User: The target is an SGNH hydrolase-type esterase domain-containing protein from Desulfobulbales: MTIKKQKPQGTFLFLGDFFIASYDWQKRMPFFQVYSFGVMDEKVNGLLARLQEVENKVHKPDIILIMSGMNNVVEHDYTFVNQLRRIVIRLTSRFPEAEIIVNSLPLAKIPVVVDNAIHHLNLNIKEMAAQTGSCYLDNFDIMAEKGESIFNQDGINLTSKAYDRWARSILEYVSFLFEDD

The starting design is a 64-residue minibinder: MKRRLKKGSPMYVIILVLILYLSPDFDPEKALEVLKKKAEEADPEYKEAYETAYRMLKEIVEEQ

Predicted starting complex, target first:
Amino acid sequence: MTIKKQKPQGTFLFLGDFFIASYDWQKRMPFFQVYSFGVMDEKVNGLLARLQEVENKVHKPDIILIMSGMNNVVEHDYTFVNQLRRIVIRLTSRFPEAEIIVNSLPLAKIPVVVDNAIHHLNLNIKEMAAQTGSCYLDNFDIMAEKGESIFNQDGINLTSKAYDRWARSILEYVSFLFEDD
Amino acid sequence: MKRRLKKGSPMYVIILVLILYLSPDFDPEKALEVLKKKAEEADPEYKEAYETAYRMLKEIVEEQ
């Protein structure tokens, strides 16, 4: 059984922490080249520190999705948005043709996170995305529909169903970035 | 704007296919019917793209 491999029709780069690492993005995005570089326990400064390694491994991504900061929040570090800005600026310089999408953080329901902390951080992340000319994707509020939680019983990790919804919402957002011929 | 992302491109077609495939109420027969109908109704310049989308979704669905 020799199957002729199809040429990838585009490239996605996923960067982040355990949210990114815990899902097989390549399996859900056949026909694309997918680089999934999530690091489970990483904070935003860790992602910034390893960008050279990422840049060496990835060739001409079309879409870069970044979601980082929850490990900072869990440790009461609310000062990471400028580090996200530095990541976005560097990736914009390295990959000028890529669309960079900064994802909102989900509103985790765990005791160490004060109710409005993530909401206020997401406002800052959105403003940073606007200031850097990158895209901002705020999809978790929509995914948190009445009567169904996006979180496992631990209040922070996403369910399998929520991951599929997240992947779909990313593709829907990306579809709106395409221009008419 | 990046200028690389055009609706006439194969990338756009594949994204549409995957959006259908990842739908919570995904029904392979109905999704293929939708793509076939879109191909029949498309302007000539987009007809081949929708036919390609139909074949790609069929391949995904038939992969076991």

Where do they meet?

Model: The binder's first helix lies across a hydrophobic patch that includes target F31, F32, L171 and F178. Its basic N-terminal loop pairs with target D62, E179 and D180, and its third helix reaches target P30 and F31. All structures and effects described here are computed predictions, not measurements.

User: Call the best design at each point the parent sequence. In the first trial, which way does affinity move with the binder substitution L16→H?

Model: Predicted affinity stays put, and the parent sequence stands. In the first helix, L16 has no stable target contact, and histidine only grazes target S175, suggesting a peripheral position.

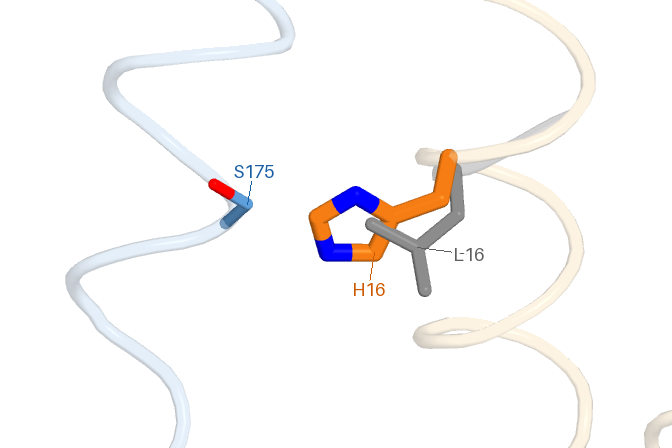
Binder L16→H beside target S175, with the old side chain gray, the new one orange and the target blue. The close-ups each come from a single predicted structure, whose polar contacts are dashed; only those that persist from model to model count as bonds in the text.

User: Would Y21→F disrupt binding?

Model: Yes, predicted binding weakens, so tyrosine stays. With or without its hydroxyl, this first-helix ring only brushes target R28, so its own contacts do not explain the drop.

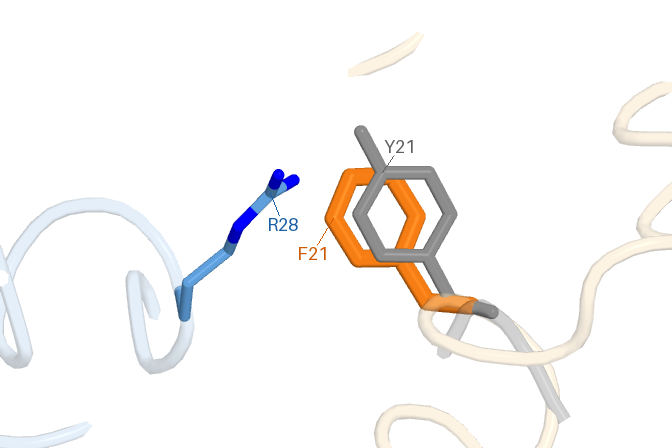
Binder Y21→F beside target R28.

User: If we swap in L18→M, does the binder hold on any differently?

Model: Yes, it is predicted to hold on better, and M18 enters the parent sequence. This first-helix position keeps target M29, P30 and F32 while trading L171 for F31. Flexible, unbranched methionine may follow that hydrophobic loop more closely than leucine.

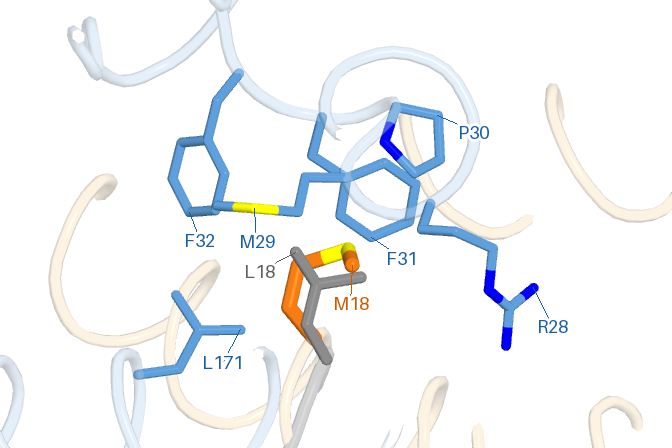
Binder L18→M with target M29, P30, F31, F32 and L171.

User: What is the expected outcome of R3→K with E59→M?

Model: Binding is likely comparable, and neither is kept. In the binder's loop, lysine retains the salt bridge to target D62 and the backbone hydrogen bond to E97, but loses the E97 salt bridge. In the third helix, methionine keeps glutamate's contact with target Q6 but not K5.

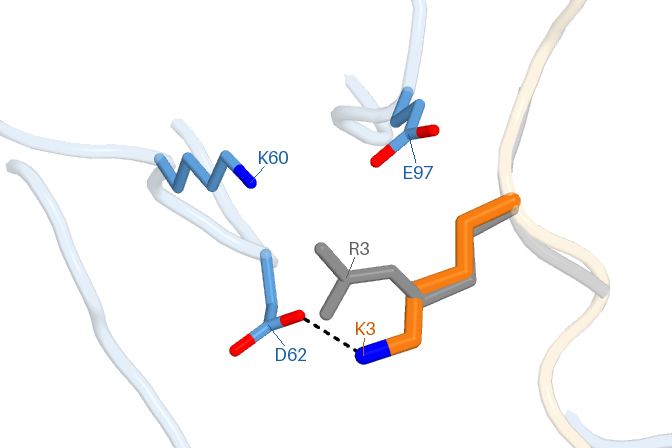
Binder R3→K with target K60, D62 and E97.

User: Could M11→F give a tighter hold?

Model: No, the modelled hold stays similar, so the parent sequence is unchanged. Early in the first helix, phenylalanine keeps target Q9, G10, D62 and F178 and adds F12 and F32, yet the extra aromatic contact brings no clear benefit.

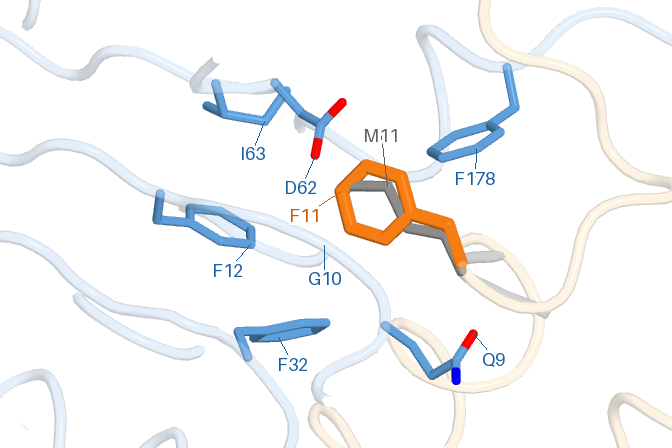
Binder M11→F with target Q9, G10, F12, F32, D62 and F178.

User: Does R3→K with Y12→F give better affinity than the parent sequence has?

Model: No, predicted affinity is about equal, and neither carries forward. Lysine again gives up the salt bridge to target E97. Binder F12, in the first helix, rests against target S175 and F178 as tyrosine does, so the hydroxyl seems dispensable.

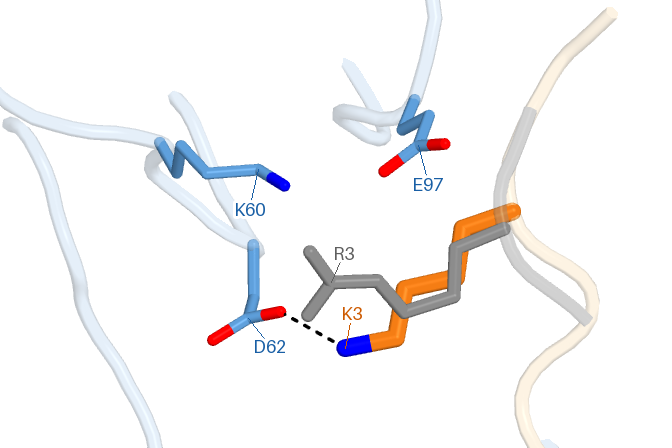
Binder R3→K near target K60, D62 and E97.

User: Which way does affinity move with K7→Y and E63→M?

Model: Downward in the prediction, so both are dropped. Binder K7 forms a salt bridge with target D180 and a backbone hydrogen bond with E179; tyrosine loses both and only skims target F178 and E179. Binder position 63, in the third helix, has no lasting contact either way, making the loop substitution the likelier cause, though it is not isolated.

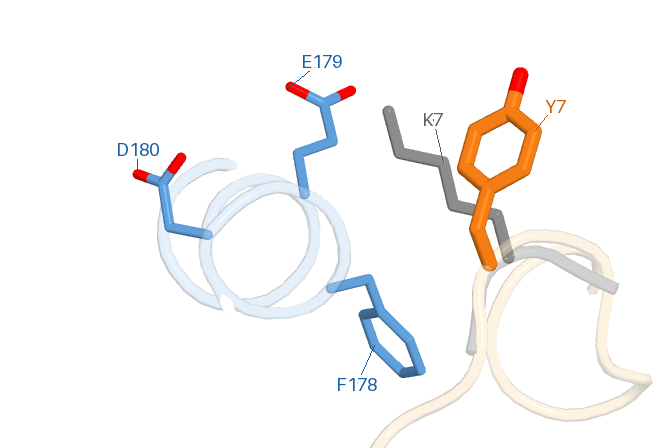
Binder K7→Y with target F178, E179 and D180.

User: Would R55→P with I60→M disrupt binding?

Model: No, predicted binding looks undisturbed, though neither third-helix substitution is adopted. Proline loses arginine's hydrogen bond to target Q6 and hardly reaches that residue, while methionine covers target P30 and F31 as isoleucine does.

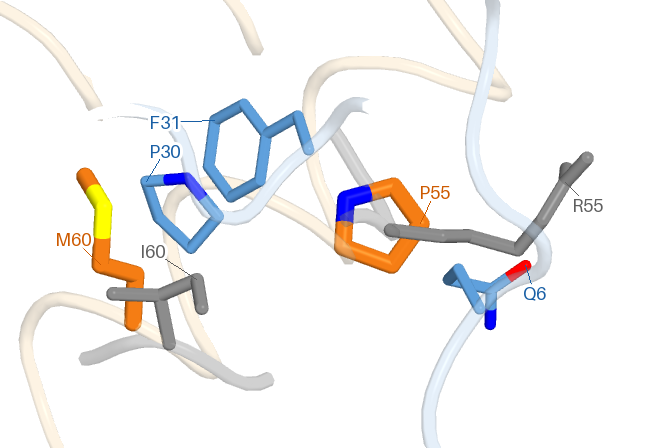
Binder R55→P and I60→M with target Q6, P30 and F31.

User: If we swap in Y12→L and R55→K, does the hold change?

Model: Yes, the binder is expected to lose some hold, so both are discarded. Leucine still meets target S175 and F178, and lysine touches target Q6 without the hydrogen bond. Losing that bond is tolerated in the previous trial, which points tentatively to the missing aromatic ring at binder position 12.

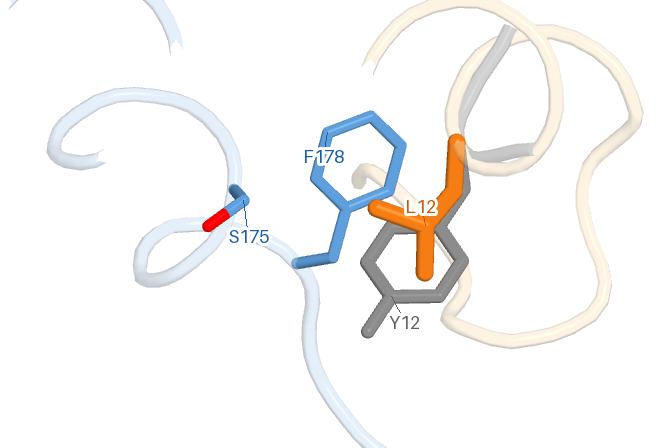
Binder Y12→L with target S175 and F178.

User: What is expected of L57→Q with I60→Y, relative to the parent sequence?

Model: Binding is likely impaired, and neither is retained. In the third helix, L57 lies against target F31, and I60 against target P30 and F31; their replacements merely graze F31. Glutamine may be too polar or tyrosine too bulky for this surface, but the trial cannot separate them.

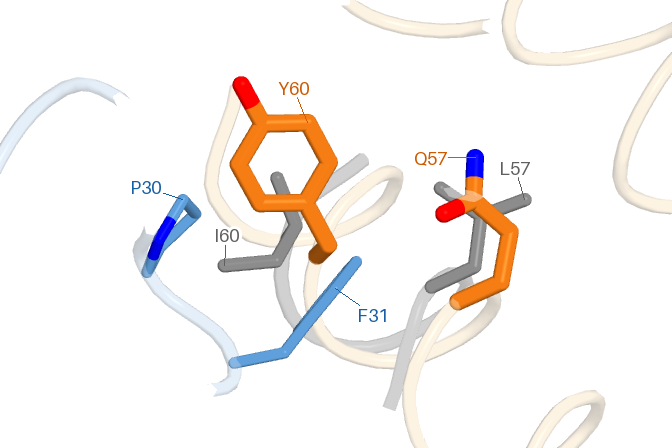
Binder L57→Q and I60→Y with target P30 and F31.

User: Could M11→F with I14→L tighten the hold?

Model: Yes, the predicted hold is tighter, and both join the parent sequence. Phenylalanine again adds target F12 and F32, while leucine, a helical turn away, keeps isoleucine's contacts with target Q9, F31 and F32. Binder M18 also regains target L171. Since M11→F alone changes little, I14→L appears to make the difference, perhaps through a better-fitting shape, though it may need phenylalanine beside it.

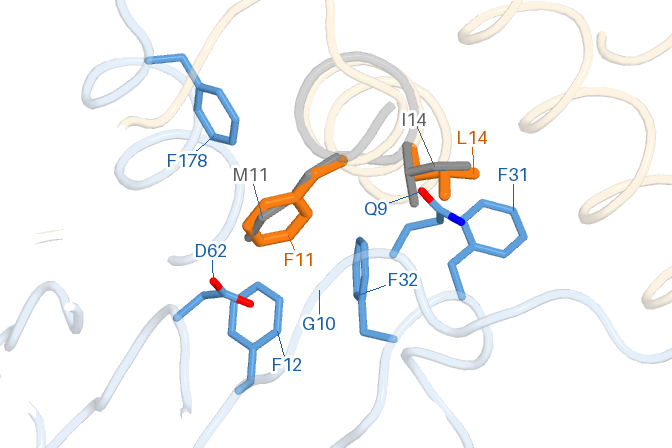
Binder M11→F and I14→L with target Q9, F12, F31, F32 and F178.

User: Does K7→R give better affinity?

Model: No, computed affinity is about equal, so lysine stays. Arginine preserves the positive charge, the salt bridge to target D180 and the backbone bond to E179. Its added hydrogen bond to the backbone of target F178 brings no evident gain.

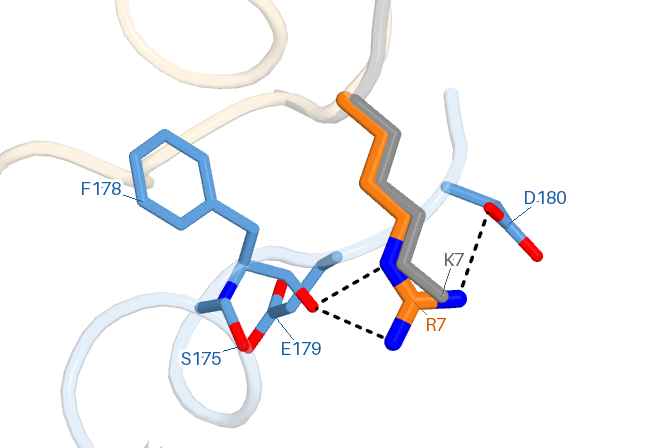
Binder K7→R with target F178, E179 and D180.

User: In which direction do L22→I and S23→G move affinity?

Model: Predicted affinity moves downward, and both are set aside. At the end of the first helix, L22 nestles against target R28, A167 and R168; isoleucine instead meets target D164 and A167, with its backbone hydrogen bonding to R28. Binder position 23 only brushes target R168 either way. Altered branching or a more flexible loop could be responsible.

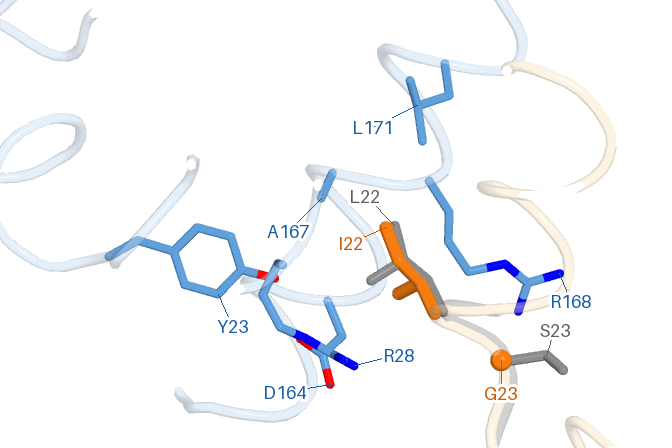
Binder L22→I and S23→G with target R28, D164, A167 and R168.

User: Would I19→Y with I60→L disrupt binding?

Model: No, predicted binding improves, and both enter the parent sequence. In the first helix, I19 touches target L171 and E172; tyrosine keeps E172 and lies against target R168, hydrogen bonding to it through both side chain and backbone. Binder L60 keeps target P30 and F31. A polar aromatic plausibly suits the patch's charged rim, although neither substitution is tested alone.

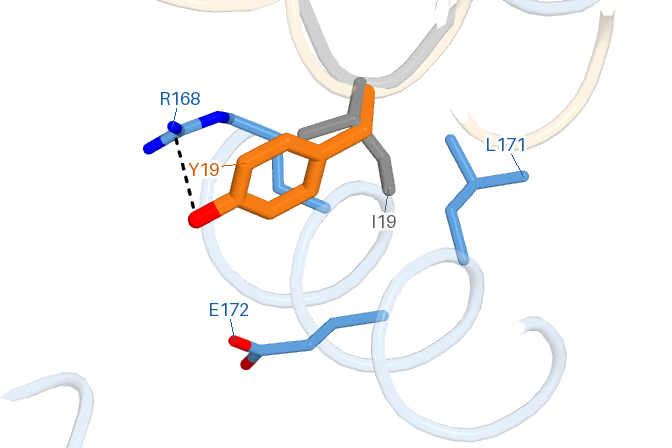
Binder I19→Y with target R168, L171 and E172.

User: With Y12→H swapped in, does the binder hold on differently?

Model: Not really; the modelled hold is much as before, and tyrosine remains. Histidine loses target S175 but keeps F178, consistent with an aromatic ring against F178 being what matters here.

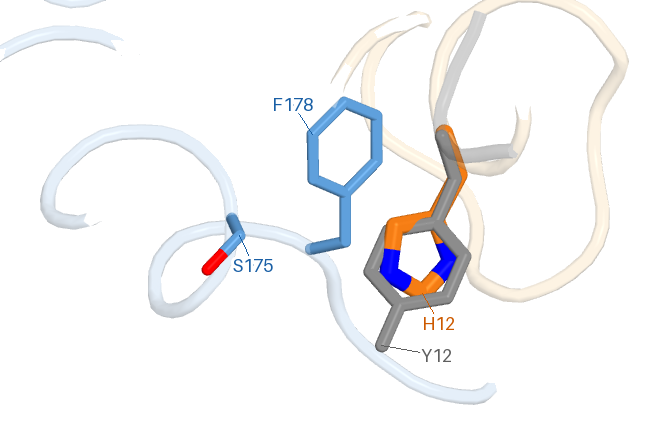
Binder Y12→H with target S175 and F178.

User: What is the expected outcome of I15→L?

Model: Binding is likely impaired by a large margin, so isoleucine stays. This first-helix residue sits amid target F12, F32, L171, V174, S175 and F178. Leucine keeps all but F12, and binder Y19 loses its side-chain hydrogen bond to target R168. These changes look modest for such a drop, suggesting that the pocket is sensitive to exact shape.

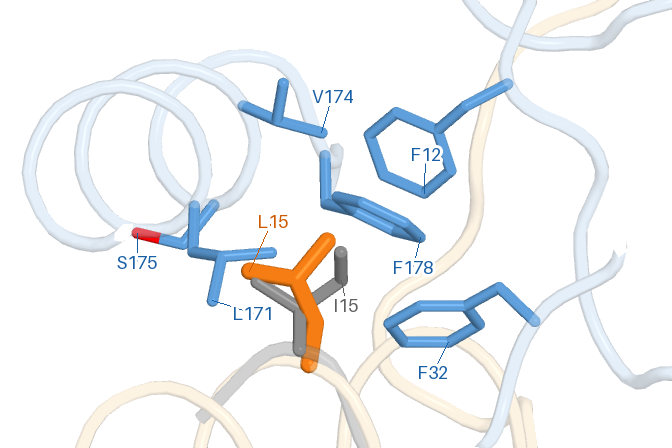
Binder I15→L with target F12, F32, L171, V174, S175 and F178.

User: Which design is best overall?

Model: The one carrying M11→F, I14→L, L18→M, I19→Y and I60→L is predicted to bind far better than the start, with a confidently modelled interface. Its sequence is: MKRRLKKGSPFYVLILVMYLYLSPDFDPEKALEVLKKKAEEADPEYKEAYETAYRMLKELVEEQ

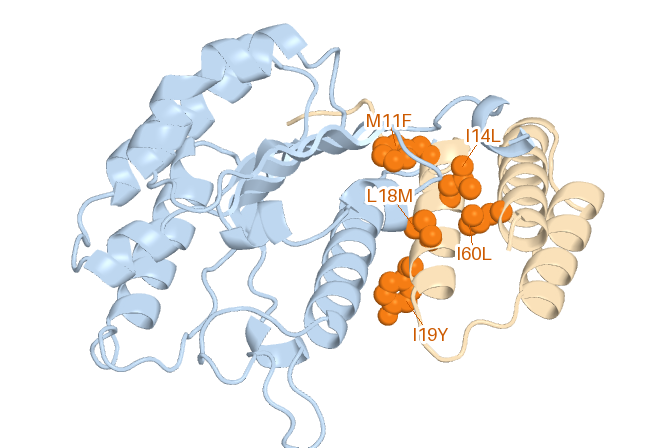
The final complex, with the target pale blue, the binder pale orange and side chains that differ from the start as orange spheres.

User: What does this target want from a binder?

Model: The predictions favor a closely fitted hydrophobic face on the first helix. Binder I15 sits at its center, with F11 and L14 together beside the target's phenylalanines and flexible M18 along the target loop from M29 to F32. Binder position 12 appears to prefer an aromatic ring against target F178.

Around that core, they favor lysine or arginine at binder position 7 for the target's acidic tail, and nonpolar side chains at binder positions 57 and 60 over target F31. Binder Y19, favored in combination with L60, supplies hydrogen bonds to target R168.

They argue most strongly against I15→L, and also against Y21→F, so even conservative substitutions deserve caution. Less certainly, because the evidence comes from paired substitutions, they discourage removing the binder's charge at position 7 or ring at 12, placing polar or bulky residues at 57 and 60, and changing L22 and S23 together.